A leucine closes the chain of the ubiquinone-binding protein from Alphaproteobacteria, offering a binder both a hydrophobic side chain and a polar backbone terminus. This protein is the target, and the binder is an antibody Fv.

Target sequence: MTVRQFSEVKELPYPAAALFEIISDVDNYAEFLPWCVASRVQERPDSNTMIADLKIGYGGMTETFASRVFLDRSELTVDTVQESGPFKHLESKWHILDRGENYSIVNFEIAFEFRSVLLESMMGAVFEAAAHKMIAAFEERAAALL

Starting design: VH: EVQLQQSGPVLVKPGASVKISCKASGYNFKLFVMHWVRQSNGKSLEWIGRIIIIVDQASYKHNFKDKASLTVDKSSSTAYMELHSLTSEDSAVYYCARAALDYWGQGTTLTVSS VL: QAVVTQESALTTSPGETVTLTCRSSTGAVTTRKYVNWVQEKPDHLFTGLIAGTSVRMPGVPARFSGSLIGDKAALTITGAQTEDEAIYFCALHSRPSVVFGGGTKLTVL

Backbone model:
Amino acid sequence: MTVRQFSEVKELPYPAAALFEIISDVDNYAEFLPWCVASRVQERPDSNTMIADLKIGYGGMTETFASRVFLDRSELTVDTVQESGPFKHLESKWHILDRGENYSIVNFEIAFEFRSVLLESMMGAVFEAAAHKMIAAFEERAAALL
Amino acid sequence: EVQLQQSGPVLVKPGASVKISCKASGYNFKLFVMHWVRQSNGKSLEWIGRIIIIVDQASYKHNFKDKASLTVDKSSSTAYMELHSLTSEDSAVYYCARAALDYWGQGTTLTVSS
Amino acid sequence: QAVVTQESALTTSPGETVTLTCRSSTGAVTTRKYVNWVQEKPDHLFTGLIAGTSVRMPGVPARFSGSLIGDKAALTITGAQTEDEAIYFCALHSRPSVVFGGGTKLTVL
Repeated sequence: MTVRQFSEVKELPYPAAALFEIISDVDNYAEFLPWCVASRVQERPDSNTMIADLKIGYGGMTETFASRVFLDRSELTVDTVQESGPFKHLESKWHILDRGENYSIVNFEIAFEFRSVLLESMMGAVFEAAAHKMIAAFEERAAALL
Repeated sequence: EVQLQQSGPVLVKPGASVKISCKASGYNFKLFVMHWVRQSNGKSLEWIGRIIIIVDQASYKHNFKDKASLTVDKSSSTAYMELHSLTSEDSAVYYCARAALDYWGQGTTLTVSS
Repeated sequence: QAVVTQESALTTSPGETVTLTCRSSTGAVTTRKYVNWVQEKPDHLFTGLIAGTSVRMPGVPARFSGSLIGDKAALTITGAQTEDEAIYFCALHSRPSVVFGGGTKLTVL
């Protein structure tokens, strides 16, 4: 089993604060992320931390995991680690750079490794495809909302 | 299910100000931008401005920067447009429209008459 | 100076495919801005069809599609229906402004 990594940077024609609010709104992820069957914030240990359950699916397969999400409103970052689920290691990072005049640079990074070869064989291609589509999905959401 | 209900028609004299309301229902009001548009002489549409409700940030077409003021009341899910220093050239039907221009209010007829 | 131009009128028949276009003025400026398509029915009823140039809004019939053709945005109706007789506006999103076209009157005979 190998650690898989992906990163993408893109300029988006939206205010940074608005993008941050959209990215941090985990309860609504299932409305627009096609690989996300269900999403729900279960706990808010403090104003900058969420624990969310996510159900991911493609075709006939689904897998549920819990994420711990850390928000930093001053730096405009959304950082995520697995709280429980099918991964040996999972972390992701969003970083939004304010470029003024309703422009932003959005940076997304993710690294993950499944707990077992069986889980990797079942879900690896779907989860990697989802990772590669993250910025595009949020860009489409922003176009609908903003 | 999604509805945008605007305030009724208004008749005013030149120089007056008016405030048009747009009450939203059937969706999460704060997540969506609200646009304001007017239709003059039955055909042409002119964008006035928008408010990004999430961050309470309004932007206006250049010629409306001193004419219009956009605000919201999140607790009542209501957007407002105040129009100032009205002239007969401002007589039109005014609409609110949700972010994607997907749902529109019914329109508010403004008549400015001496 | 920028003007968004649409055909003033088009006529089609039930079952035909018709394409409406939306062009920014000068012809020299190509933008990757968002284009929305809006339908006005005769009772002054406005409904959004397409957002983000190609994203069909929920509840909009599958016969409506949005695309880019060269430097123009296009709304295609595949298999037009008599109920599609309406005025169609395109709206070009150019930060922070939105510019509407003059509208295309579609007649379905």

All structures and outcomes here are computed, so even plausible effects on binding remain unmeasured predictions. HC and LC mark the binder's heavy and light chains, each numbered sequentially; residues without either prefix belong to the target.

Initially, HC Phe32, HC Val33 and HC Ala99 gather around the terminal Leu145 and Leu146. CDR-H2 meets Pro15, Ala17 and Glu21, while LC Tyr34 rests against Pro13 and Tyr14. Each variant is built on, and compared with, the best so far, called the working design.

Problem: What does HC L31V, in CDR-H1, do?

Solution: Predicted affinity is lower. The leucine only grazes Asp25, Asn28, Arg141 and Leu145, yet with valine the complex cannot be modelled reliably. Such faint contacts do not explain the loss.

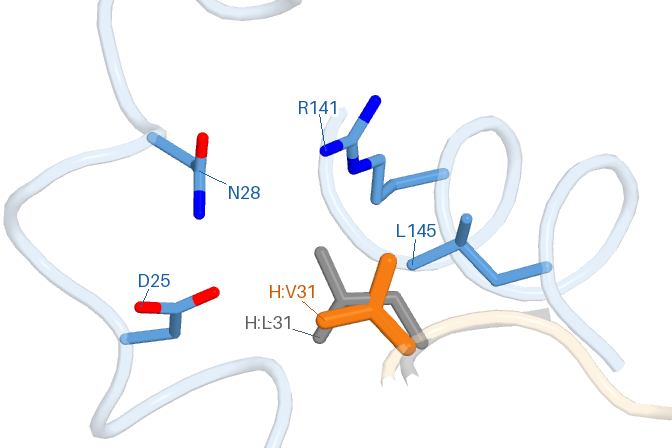
HC L31V, with the old side chain gray, the new one orange, and target Asp25, Asn28, Arg141 and Leu145 blue. These views use one predicted model apiece and draw its polar contacts as dashes; the text goes by what most predictions agree on, which may be fewer bonds.

Problem: How does HC V55I, in CDR-H2, fare?

Solution: Predicted affinity is higher, and the substitution is kept. Valine touches Ala17, whereas isoleucine also reaches Ala18. Its extra carbon probably covers more of this small hydrophobic patch on a target helix.

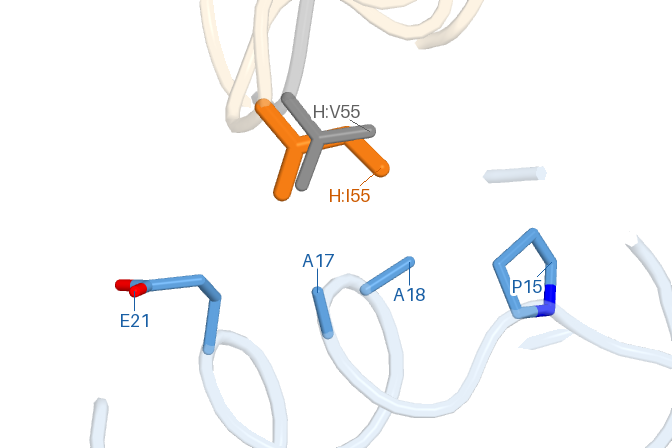
HC V55I beside target Pro15, Ala17, Ala18 and Glu21.

Problem: What follows from HC F32M in CDR-H1?

Solution: The variant has lower predicted affinity. Phenylalanine lies against Leu145, but methionine merely brushes it and Ala144, and the salt bridge from LC Arg32 to Glu11 disappears. A flexible chain seems a poor substitute for the flat ring.

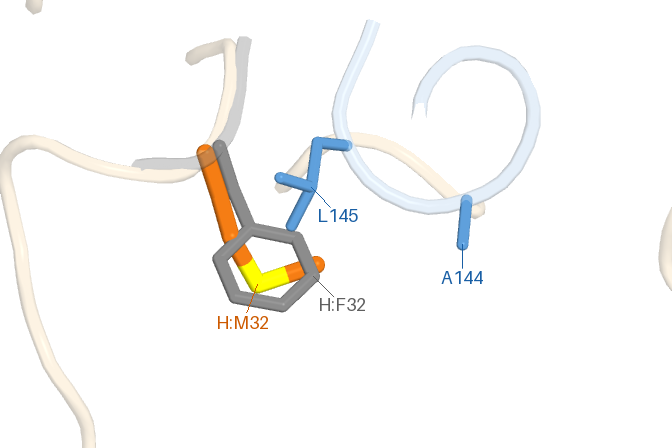
HC F32M beside target Ala144 and Leu145.

Problem: What happens with HC I52L/I55V in CDR-H2?

Solution: Predicted affinity is far lower. Beforehand, HC Ile52 contacts Pro15 and HC Ile55 covers Ala17 and Ala18; afterwards, the binder's placement is uncertain. Undoing the earlier gain likely contributes, but the leucine's share is not isolated.

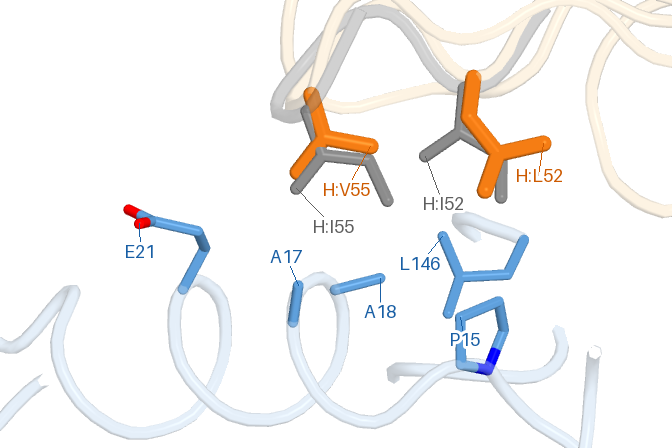
HC I52L/I55V with target Pro15, Ala17, Ala18, Glu21 and Leu146.

Problem: How does HC F32V compare?

Solution: It lowers predicted affinity. Valine, like methionine, trades the ring's packing against Leu145 for a glancing approach to Ala144 and Leu145. Hydrophobicity alone is apparently insufficient here.

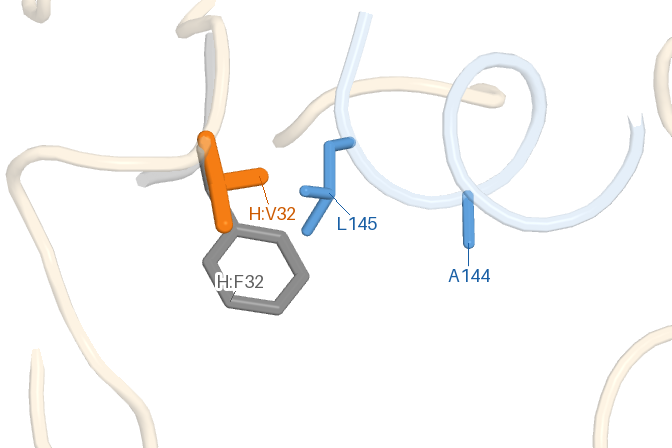
HC F32V near target Ala144 and Leu145.

Problem: What does HC V33A/LC Y34H do, changing CDR-H1 and CDR-L1 together?

Solution: Predicted affinity is far higher, and both substitutions enter the working design. HC Ala33 preserves valine's backbone hydrogen bond with Leu145 and its contact with Leu146. LC Tyr34, by now packing only against Pro13, gives way to a histidine that also touches and hydrogen-bonds to Tyr14 and Glu139.

Elsewhere, HC His35 and HC Arg50 gain hydrogen bonds to the Leu146 backbone, and HC Ile52 reaches Ala18. The smaller alanine may let the terminus settle in while histidine suits its polar neighbours, but neither can be credited alone.

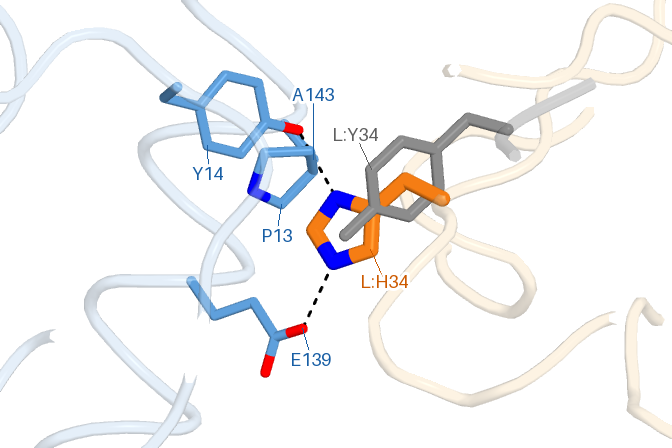
LC Y34H among target Pro13, Tyr14, Glu139 and Ala143.

Problem: What is the effect of LC G52R in CDR-L2?

Solution: Predicted affinity is about the same, so glycine stays. Glycine scarcely reaches Ala143, while arginine lies against Ala143 and Ala144. However, HC His35 and HC Arg50 lose their bonds to Leu146, perhaps cancelling the added packing.

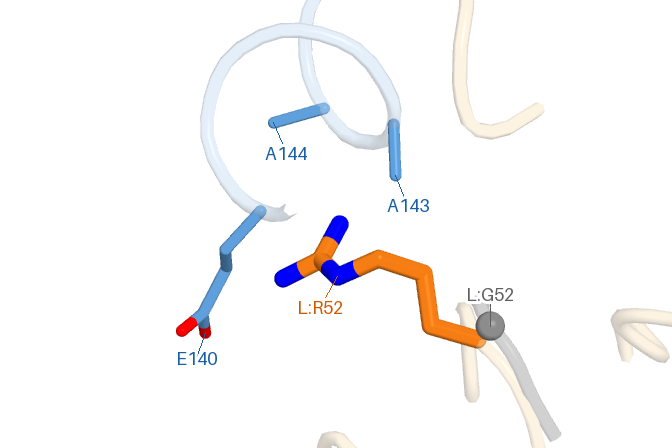
LC G52R near target Glu140, Ala143 and Ala144, with the old binder laid onto the new pose.

Problem: How does HC A100F, in CDR-H3, fare?

Solution: Lower predicted affinity results. The ring contacts Ala144, as alanine already does. LC Arg95 gains contact with Tyr14, but links from HC Ser59 to Asn102, HC Ala99 to Leu146 and LC Arg32 to Glu11 vanish, suggesting that the bulk shifts the binder.

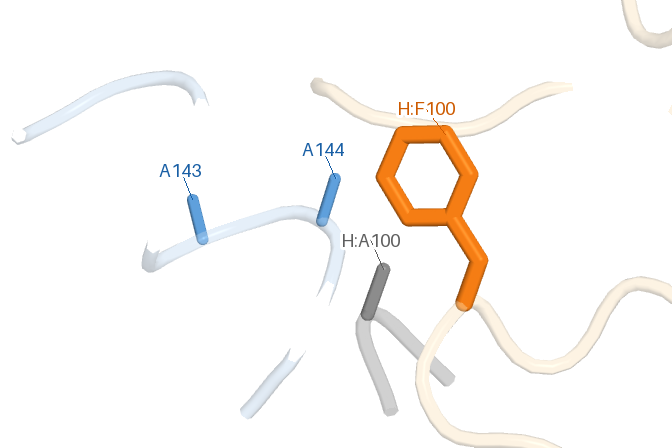
HC A100F beside target Ala143 and Ala144.

Problem: What comes of HC S59P in CDR-H2?

Solution: This variant has higher predicted affinity and becomes the working design. Serine's hydrogen bond to Asn102 is replaced by proline's packing there. HC Ile54 gains Ala18 and LC His93 gains Pro13, while HC Ile52 leaves Ala18 and Leu146. Proline may help by restraining the backbone in a useful shape.

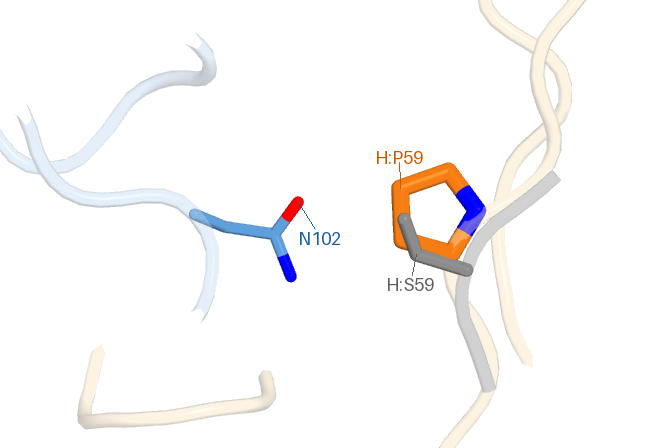
HC S59P next to target Asn102.

Problem: What happens with HC I52W?

Solution: Predicted affinity hardly moves, and isoleucine remains. Tryptophan keeps the Pro15 contact, adds Asn102 and Leu146, and hydrogen-bonds to the Leu146 backbone. Meanwhile HC His35 loses its bond to that backbone, HC Ile54 leaves Glu21 and HC Pro59 leaves Asn102, so the exchange appears even.

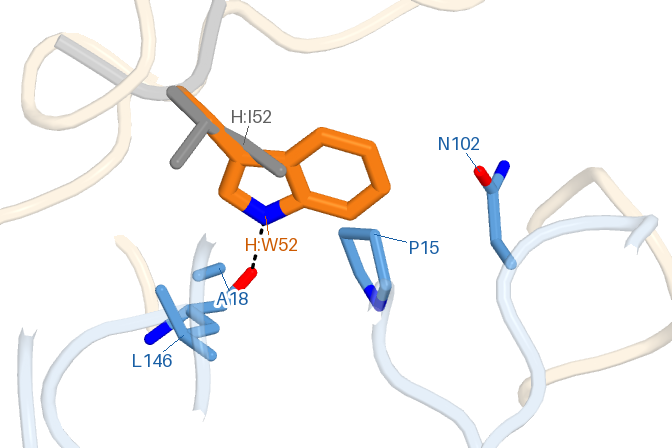
HC I52W among target Pro15, Ala18, Asn102 and Leu146.

Problem: What does HC F32Y do?

Solution: It leaves predicted affinity essentially unchanged and is not adopted. Either ring lies against Ala144 and Leu145. Taken with methionine and valine, this suggests that the aromatic face is what matters.

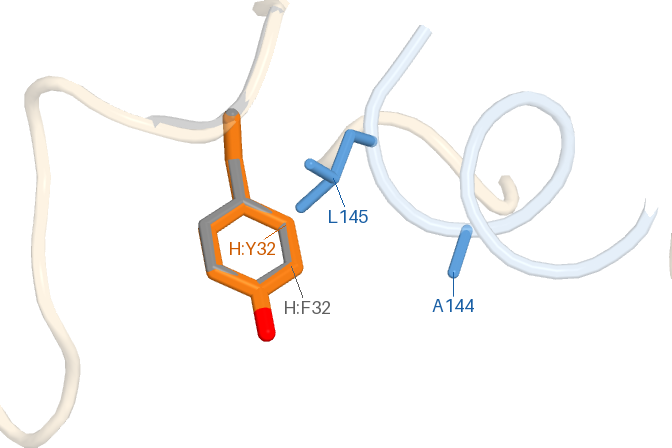
HC F32Y beside target Ala144 and Leu145.

Problem: How does LC T31S, in CDR-L1, compare?

Solution: Predicted affinity is similar, and threonine stays. Both residues only skim Lys10 and Glu139, so the missing methyl group probably has little to do.

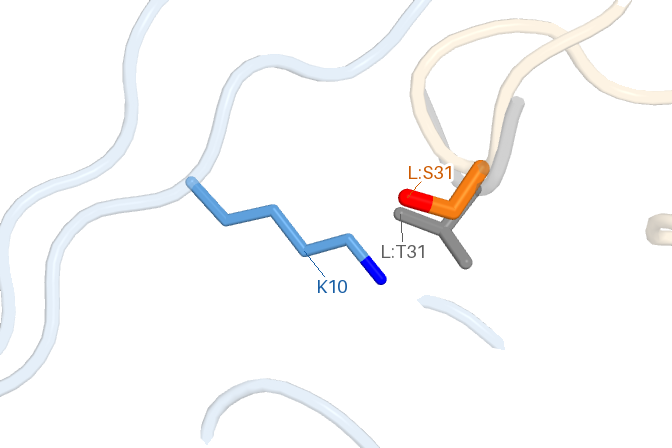
LC T31S near target Lys10.

Problem: What follows from LC R32K in CDR-L1?

Solution: Predicted affinity holds about level, and arginine is retained. Lysine reproduces its packing and salt bridge with Glu11, suggesting that either long, positive side chain suits this acid.

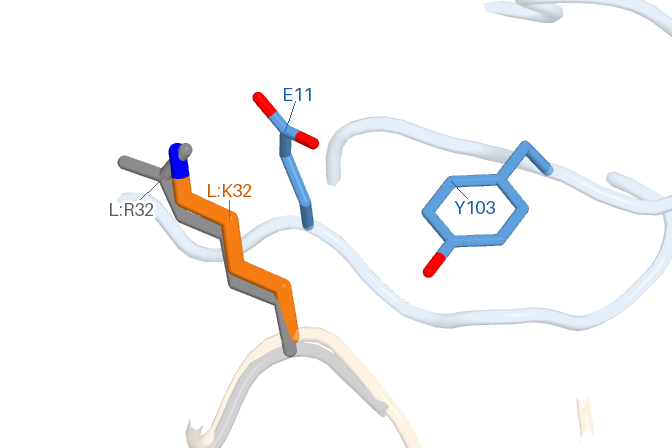
LC R32K with target Glu11 and Tyr103.

Problem: What is the effect of HC A100T/LC H93R, in CDR-H3 and CDR-L3?

Solution: Far lower predicted affinity follows. HC Ala100 now only grazes Ala143 and Ala144, whereas threonine presses against both. At LC position 93, arginine adds Tyr14 to histidine's Pro13 contact. LC Arg95 gains a salt bridge with Glu101, and HC Ile54 loses Glu21. These mostly added contacts do not explain the drop, and neither substitution can be blamed alone.

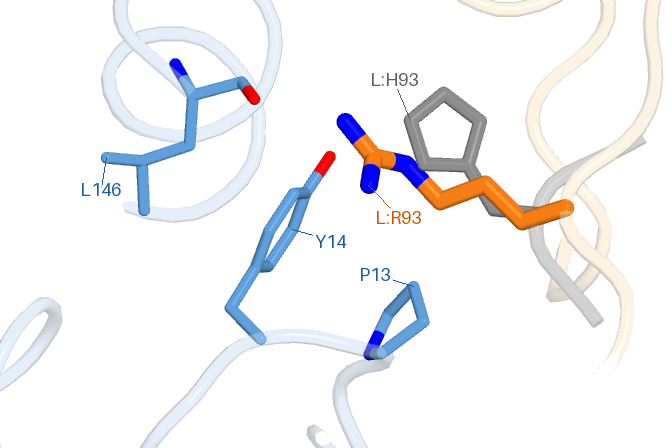
LC H93R with target Pro13, Tyr14 and Leu146.

Problem: How does HC A100Q fare?

Solution: Predicted affinity is much lower. Glutamine makes fuller contact with Ala144 than alanine does, but HC Phe32 loses Ala144, HC Ile52 loses Pro15 and HC His35 loses its bond to Leu146, despite new contacts elsewhere in CDR-H2. Every variant enlarging HC Ala100 falls behind, suggesting that room is scarce.

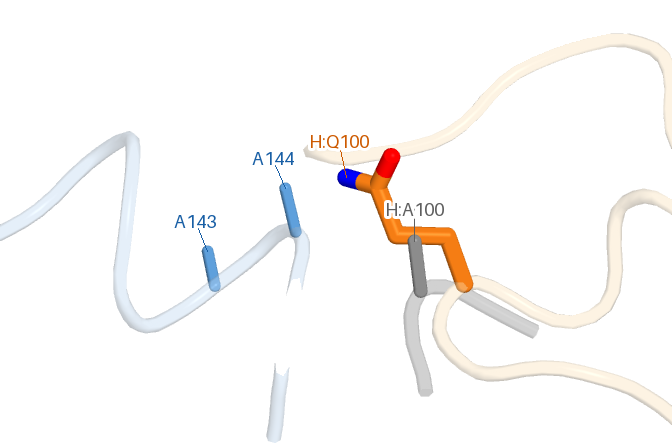
HC A100Q beside target Ala143 and Ala144.

Problem: What comes of LC P96H in CDR-L3?

Solution: Little changes in predicted affinity, so proline stays. Proline contacts Glu101 and hydrogen-bonds through its backbone to Asn102, which histidine merely brushes. New links from HC Arg50 to Asn102 and HC Pro59 to Glu101 may compensate.

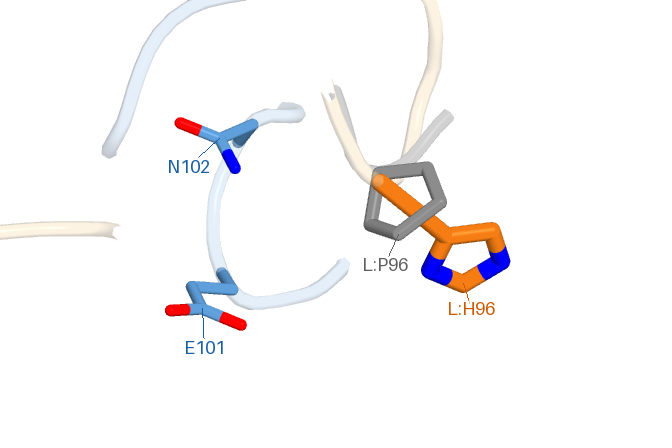
LC P96H near target Glu101 and Asn102.

Problem: What happens with LC R95G in CDR-L3?

Solution: Predicted affinity is about the same, and arginine remains. It lies against Glu101 and Tyr103 but close to the similarly charged Arg99. Glycine hardly reaches this region, and HC Pro59 loses Asn102. Relief from repulsion may balance the lost packing.

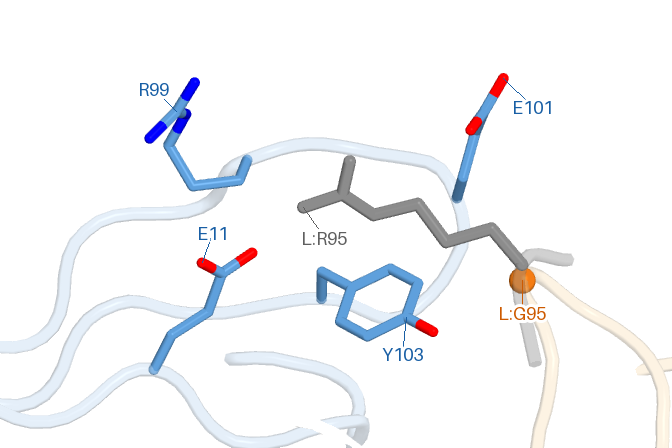
LC R95G with target Glu11, Arg99, Glu101 and Tyr103.

The best design overall carries HC V33A/V55I/S59P and LC Y34H. Its predicted affinity is far higher than the starting design's, and its interface is modelled with confidence.

Final design: VH: EVQLQQSGPVLVKPGASVKISCKASGYNFKLFAMHWVRQSNGKSLEWIGRIIIIIDQAPYKHNFKDKASLTVDKSSSTAYMELHSLTSEDSAVYYCARAALDYWGQGTTLTVSS VL: QAVVTQESALTTSPGETVTLTCRSSTGAVTTRKHVNWVQEKPDHLFTGLIAGTSVRMPGVPARFSGSLIGDKAALTITGAQTEDEAIYFCALHSRPSVVFGGGTKLTVL

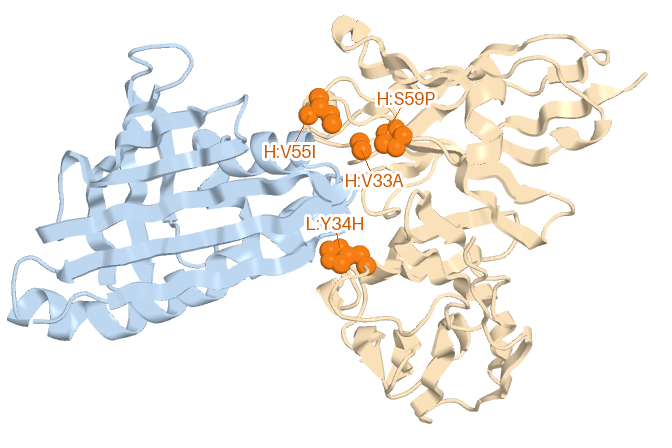
The final complex, with the target pale blue, the binder pale orange and the substituted side chains as orange spheres.

The predictions favor a binder that encloses the target's terminal leucines. That means an aromatic ring at HC 32, small residues at HC 33 and HC 99, a backbone hydrogen bond from HC 33 to Leu145, and donors such as HC His35 and HC Arg50 facing the Leu146 backbone. Histidine at LC 34, bonding to Tyr14 and Glu139, is favored together with HC Ala33.

Around this core, they favor isoleucine at HC 55 over Ala17 and Ala18 and proline at HC 59 against Asn102, and accept arginine or lysine at LC 32 opposite Glu11. They argue against enlarging HC Ala100, removing the ring at HC 32, placing valine at HC 31, or making the paired HC I52L/I55V change. Extra contacts from larger side chains bring no predicted gain where they cost hydrogen bonds to the terminus.